# Editing a minibinder against a Pantoea protein disulfide oxidoreductase

Our target was a protein disulfide oxidoreductase from Pantoea.

Target sequence: MLAVDWLRAPQLPADLAQQPLTTLQGEQSLAGLSASKPVLVYVWASWCGVCKLTTPVVAKLSQQGVPVVSVALRSGSDTQVTRWLAKKGLQGLAVNDARGELGQRWQIAATPTFIVLYQGRVVSTTSGWSSRWGLLLRLWWAEQFSG

Starting binder: IMISAIKAAIIIPGIIIIQMAIHAVMMYDDMEDIIDDFIKDIEDDDDLSEEEKRRKKRRLRRMKKRTKKKRKKMEKKSKKIIKKAIKIIKKAAN

The two are predicted to dock like this:
Amino acid sequence: MLAVDWLRAPQLPADLAQQPLTTLQGEQSLAGLSASKPVLVYVWASWCGVCKLTTPVVAKLSQQGVPVVSVALRSGSDTQVTRWLAKKGLQGLAVNDARGELGQRWQIAATPTFIVLYQGRVVSTTSGWSSRWGLLLRLWWAEQFSG
Amino acid sequence: IMISAIKAAIIIPGIIIIQMAIHAVMMYDDMEDIIDDFIKDIEDDDDLSEEEKRRKKRRLRRMKKRTKKKRKKMEKKSKKIIKKAIKIIKKAAN
């Protein structure tokens, strides 16, 4: 939220959108997924206390039609993560980063982390608490000013 | 140009007030969903006795009821604020 938080934001790889992304539903890329609409990438963990507050908000966005890709950091087996996402009502594609390898590659320093992409470009990155209105504003902004 | 600046000085704050009103209602609505999620987590917690589960759920249900009452109050207030802001914006736009 403060300037200090910006200094601690992850240094995302330049080719993030083009990297192959092994989801529980199949191989994807963020460039492909964000081609027609902004995509919200939600990086979370089962051991993250703030995520207990943000996951219901992201689940609601997914139920309202926002394209969501969730990334579970070191949160268990594929089966455990799938069951947890279903219980929370979080729809969309899911990546299970069981060993934390994707989190290291993306240099994720904190959870939750929100990444908004449109047309293969990262438009917004934020960590920590975000409101549903704030996430919707970032998604709207991405669609208006990507060019 | 002076008239356009005066219109912007009224319209922009009006839009901000509308967005803040919408945001406030969304925050309460999301708090209710968060409380529901906590109740689900308590049901699944094998480390809690059934009496502990009932006690924790009862506290959360009371909190949800209070939050819902505040949200309904905020919805009524927000409708009035938005209606007034729209009238001011329309008048300034003419």

Every structure and binding outcome here came from computation, and none from experiment.

## 1. D33→L

We began in the binder's first helix with D33→L, replacing an aspartate that formed a salt bridge with the target's K60. The variant was predicted to associate far more readily than the starting design, and the edit was kept.

Leucine packed against K60, probably suiting the hydrocarbon stretch of that lysine. The binder's I22 also met the target's W133, and its D30 hydrogen-bonded to the backbone of target R132. Some other contacts dropped away, so the gain may reflect a wider resettling.

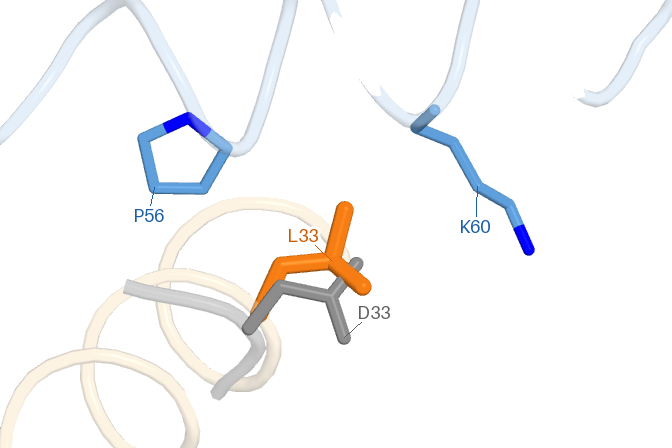
D33→L, with the old side chain gray, the new one orange and target residues P56 and K60 blue. In every panel, a dashed line is a polar contact in that particular model; some don't hold up in repeat predictions, and the text doesn't count them.

## 2. D37→E

Next, D37→E lengthened an aspartate that lay against the target's P56 and K88 and paired with the lysine's charge. With this edit in place, the binder was predicted to fall far short of the best design so far.

No reliable bound arrangement emerged. Since the charge was unchanged, the extra length was the likely trouble.

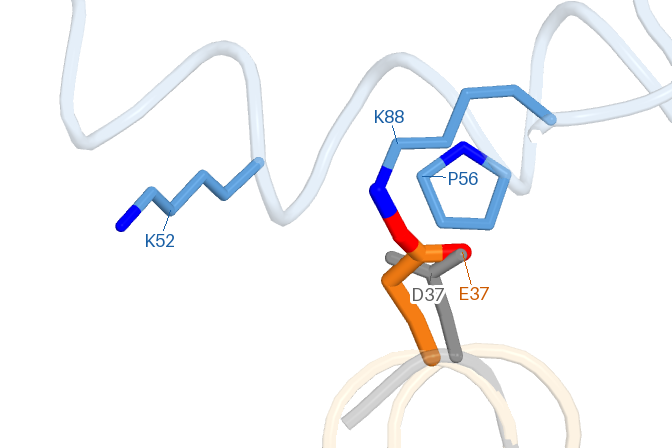
D37→E beside target residues K52, P56 and K88.

## 3. M26→T

M26→T changed a methionine that rested on the target's R132, W133 and L136. Set against the best design so far, the variant was a weaker predicted binder.

Threonine still touched R132 and W133 but missed L136, while the binder's Q19 picked up target L137. A short, branched side chain probably covered this patch less well.

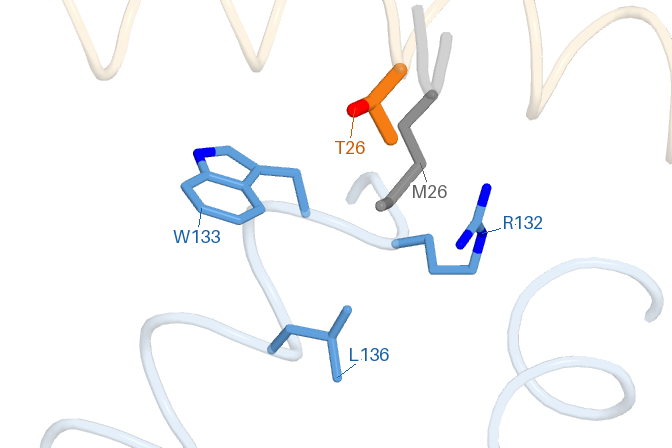
M26→T with target residues R132, W133 and L136.

## 4. F38→K

F38→K put a charge where a phenylalanine had touched the target's L53. In the model, this variant associated about as readily as the best design so far, and F38 stayed.

Lysine found no lasting partner, while the binder's M27 came against target W129. Either the ring contributed little, or the new contact made up for it.

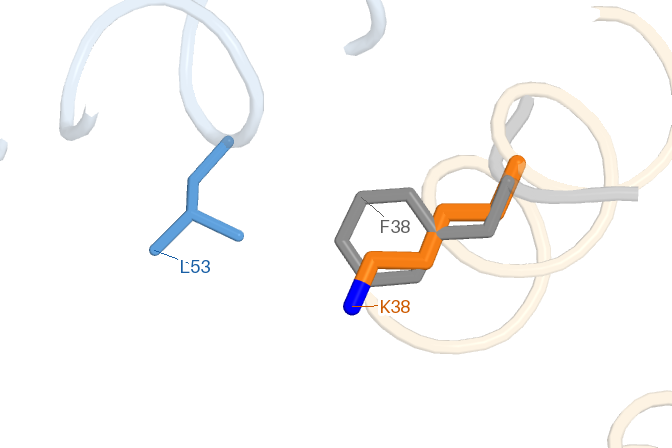
F38→K near target residue L53.

## 5. D29→P

D29→P replaced an aspartate that was salt-bridged to the target's R132. Carrying it, the binder was predicted to underperform the best design so far.

Proline only grazed R132, and the binder's M26 came away from target R132 and L136. Proline lacks the backbone hydrogen that a helix uses for bonding, so local distortion was a plausible cause.

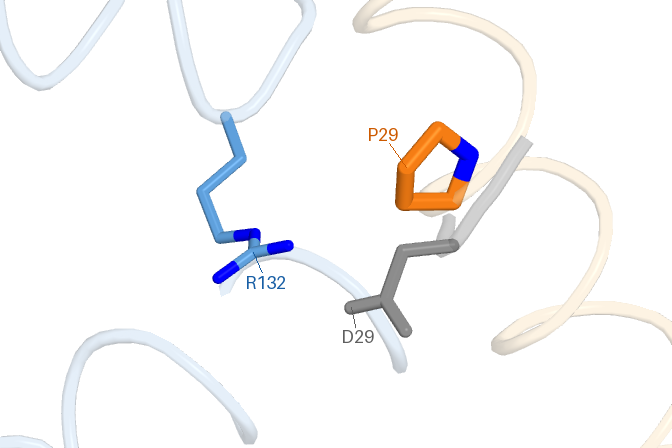
D29→P beside target residue R132.

## 6. L33→Y

L33→Y placed an aromatic ring where leucine had packed against the target's K60. Compared with the best design so far, the variant was expected to bind more weakly.

Tyrosine touched the target's P56 and K60 and hydrogen-bonded to its Q63, and further contacts formed elsewhere. However, the binder's D30 lost its bond to the backbone of target R132. Perhaps the bulky ring shifted the helix, at a cost the added contacts could not repay.

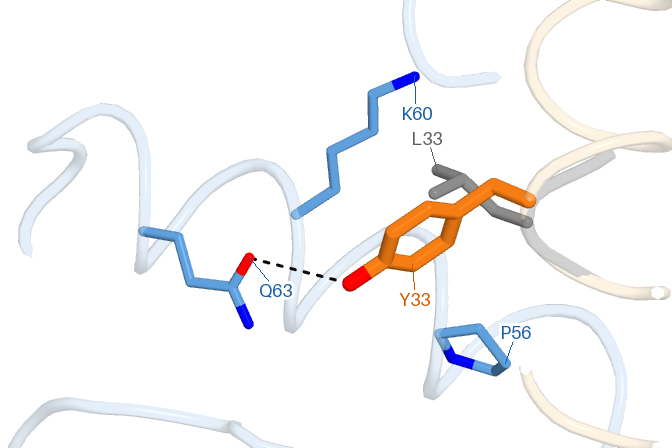
L33→Y among target residues P56, K60 and Q63.

## 7. H23→D

H23→D exchanged a histidine lying against the target's W133 for an acid. The variant was predicted to associate far less readily than the best design so far.

The model could not place the binder with confidence. A small, charged group was presumably a poor substitute for a ring against tryptophan.

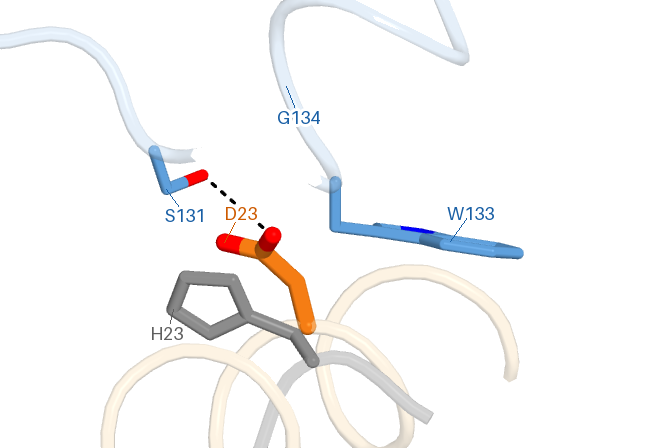
H23→D with target residues S131, W133 and G134.

## 8. I34→Y

I34→Y enlarged a side chain that contacted the target's L53 and W129. With tyrosine there, the binder roughly matched the best design so far in predicted binding, and I34 stayed.

The ring kept L53 and hydrogen-bonded to W129. The binder's M27 and L33 gained packing, while its M26 lost target L136. This position apparently had room for a larger residue but drew no clear benefit.

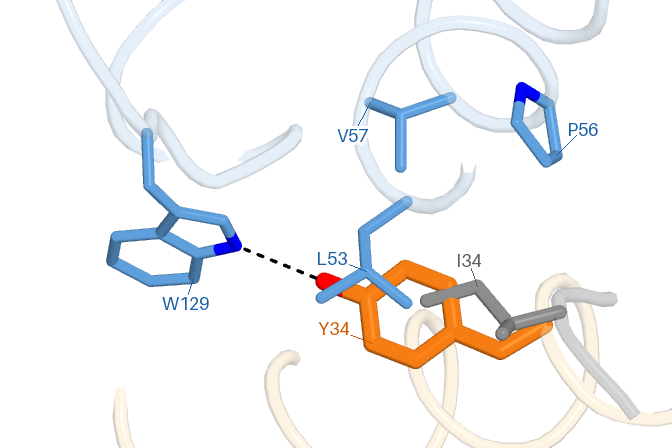
I34→Y among target residues L53, P56, V57 and W129.

## 9. D29→S

D29→S brought us back to the aspartate paired with the target's R132. Set against the best design so far, this variant was a stronger predicted binder, and S29 was carried forward alongside L33.

Serine hydrogen-bonded to R132, and the binder's M26 lost target L136. Those changes alone did not explain the gain. Because the binder's D30 already paired with that arginine, a neutral neighbor may have suited it better than a second acid.

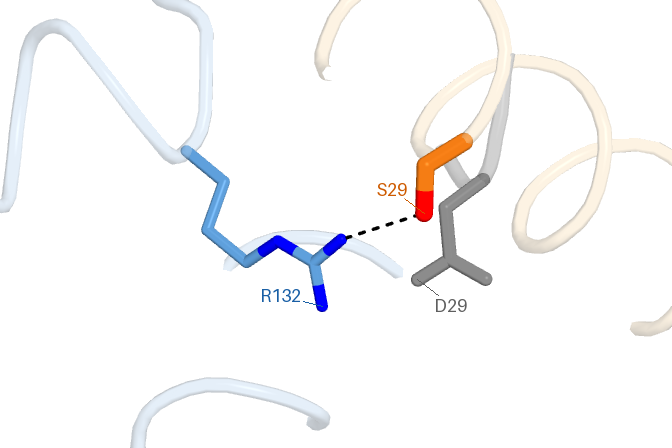
D29→S next to target residue R132.

## 10. Q19→N

Q19→N shortened an amide side chain that hydrogen-bonded to the target's W133. The variant was computed to associate about as readily as the best design so far, so Q19 remained.

Asparagine also bonded to W133, suggesting that either length could serve.

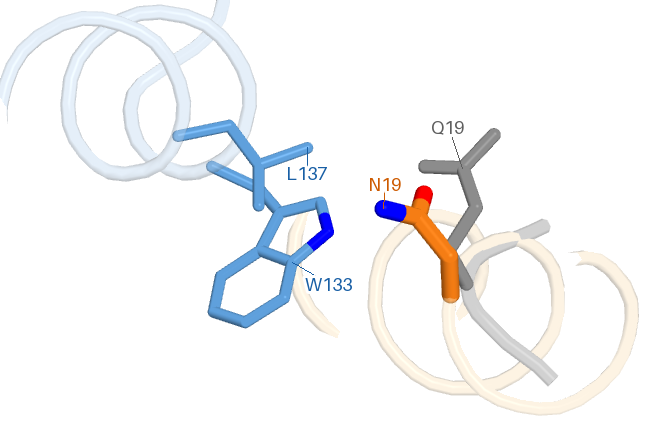
Q19→N with target residues W133 and L137.

## 11. L33→D

L33→D restored the original aspartate where leucine lay against the target's K60, this time with S29 in the binder. With that edit in place, the binder was predicted to underperform the best design so far by a wide margin.

No dependable complex was found. As in the first round, nonpolar packing seemed to matter more here than an opposite charge.

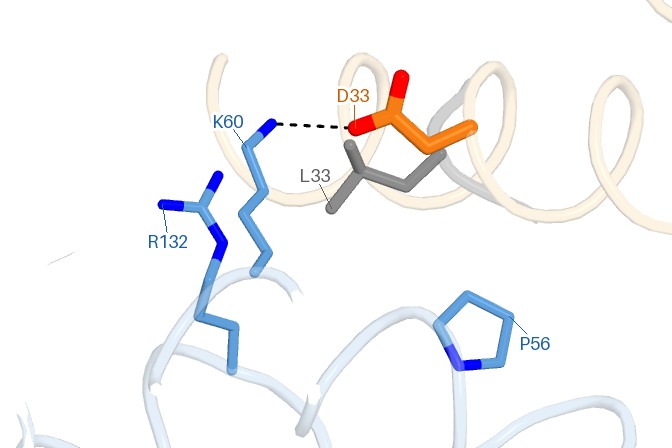
L33→D with target residues P56, K60 and R132.

## 12. D37→V

D37→V put a nonpolar residue in place of the aspartate that touched the target's P56 and bridged to its K88. Next to the best design so far, the variant was a far weaker predicted binder.

Its placement on the target was uncertain. Valine offered the lysine no polar partner, and its branching near the backbone may have crowded the site.

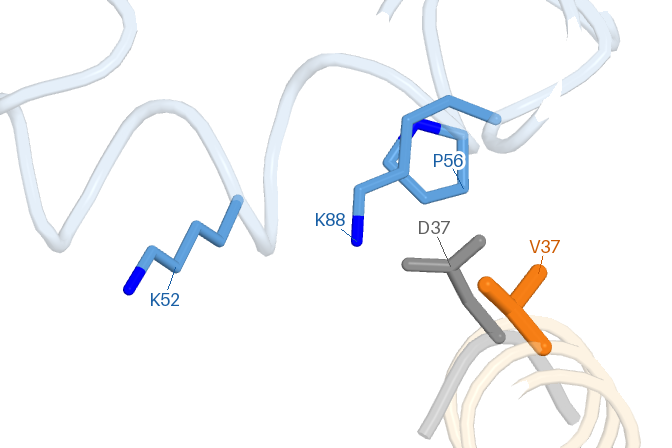
D37→V near target residues K52, P56 and K88.

## 13. D44→W

Farther along the helix, D44→W replaced an aspartate that both packed and formed a salt bridge with the target's K87. Modelled association was about the same as for the best design so far, and D44 stayed.

Tryptophan kept the packing without the charge pair. That bridge was perhaps dispensable because the binder's D41 also engaged the same lysine.

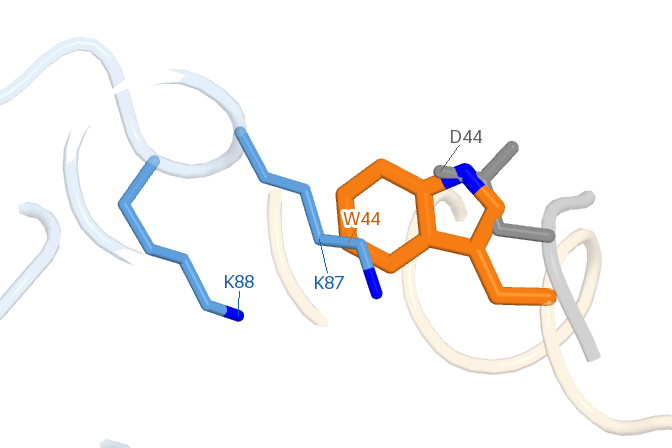
D44→W beside target residues K87 and K88.

## 14. D37→S

D37→S trimmed the aspartate that sat against the target's P56 and paired with its K88. With serine there, the binder was predicted to outperform the best design so far, and S37 joined L33 and S29.

Serine still touched P56 and now hydrogen-bonded to K88, while the binder's D44 lost its packing against target K87. Taken with glutamate and valine, this suggested a tight site that suited a short, polar side chain, with no need for charge.

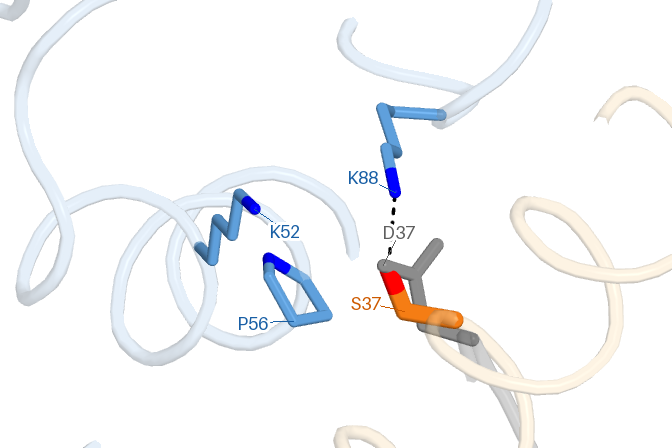
D37→S with target residues K52, P56 and K88.

## 15. D30→T

D30→T altered an aspartate that touched the target's V57 and held its R132 by both a salt bridge and a backbone hydrogen bond. Against the best design so far, the variant was expected to be a much weaker binder.

The prediction gave no trustworthy binding position. Threonine probably could not reproduce that double hold on the arginine.

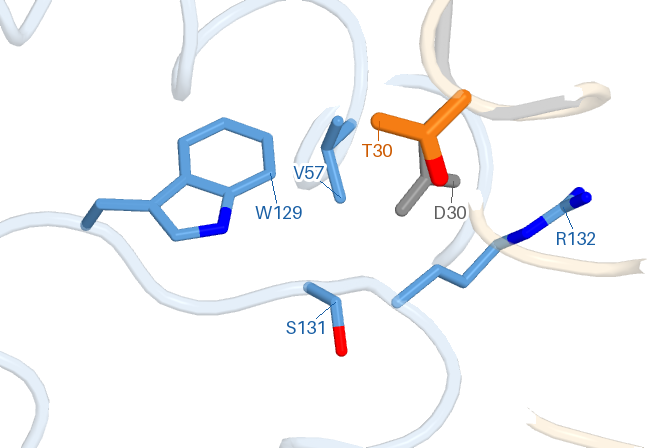
The D30→T variant laid onto the earlier design's pose, with target residues V57, W129, S131 and R132.

## 16. S29→D

S29→D returned an acid to the spot where serine hydrogen-bonded to the target's R132. The variant was predicted to associate less readily than the best design so far, so S29 remained.

The salt bridge came back, as did the contact between binder M26 and target L136, but binder Q19 lost its hydrogen bonds to target W133. This agreed with round 9 and hinted that the extra acid changed how the helix sat.

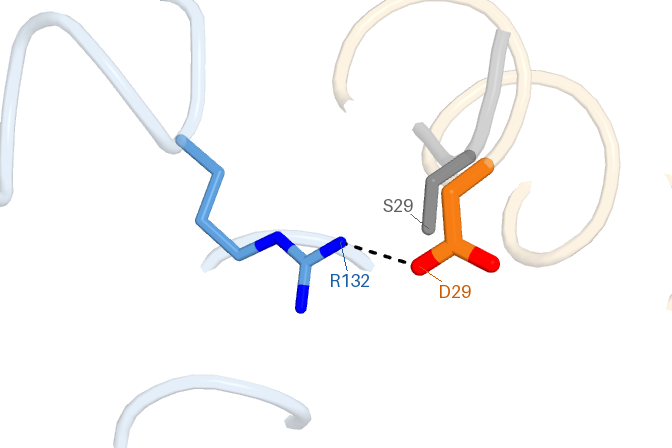
S29→D beside target residue R132.

## What the predictions favored

The best design overall came from round 14. It carried D29→S/D33→L/D37→S and was predicted to bind far better than the start, with a confidently modelled interface.

Final binder: IMISAIKAAIIIPGIIIIQMAIHAVMMYSDMELIIDSFIKDIEDDDDLSEEEKRRKKRRLRRMKKRTKKKRKKMEKKSKKIIKKAIKIIKKAAN

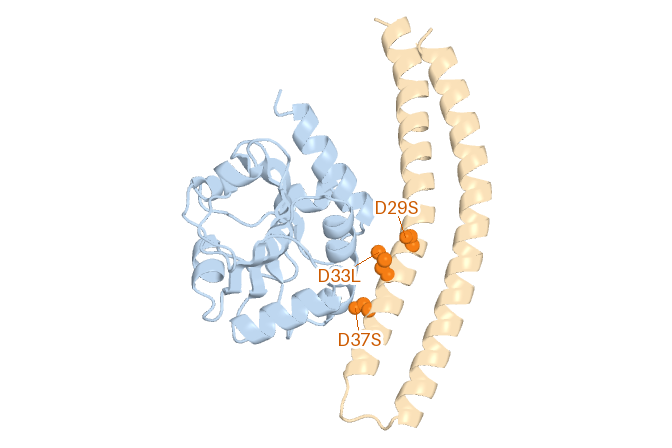
The whole final complex, with the target pale blue, the binder pale orange and the side chains of D29→S/D33→L/D37→S as orange spheres.

So what did this target want? The predictions favored one face of the binder's first helix, with I22, H23 and M26 gathered around the target's W133, and D30 gripping the target's R132. They preferred leucine at binder position 33 against target K60, and small, neutral hydrogen-bonding residues at 29 and 37, facing target R132 and K88 respectively.

Other binder positions were more forgiving: 19 accepted asparagine, 34 tyrosine, 38 lysine and 44 tryptophan, all without clear gain. The binder's K40 and D41 engaged the target around K87 and K88, but, like I22, they were never varied.

The predictions argued against an acid at binder position 23 or 33, threonine at 26 or 30, proline or aspartate at 29, tyrosine at 33, and glutamate or valine at 37. Although this surface offered several positive charges, close packing or a small polar partner was often predicted to serve better than another salt bridge.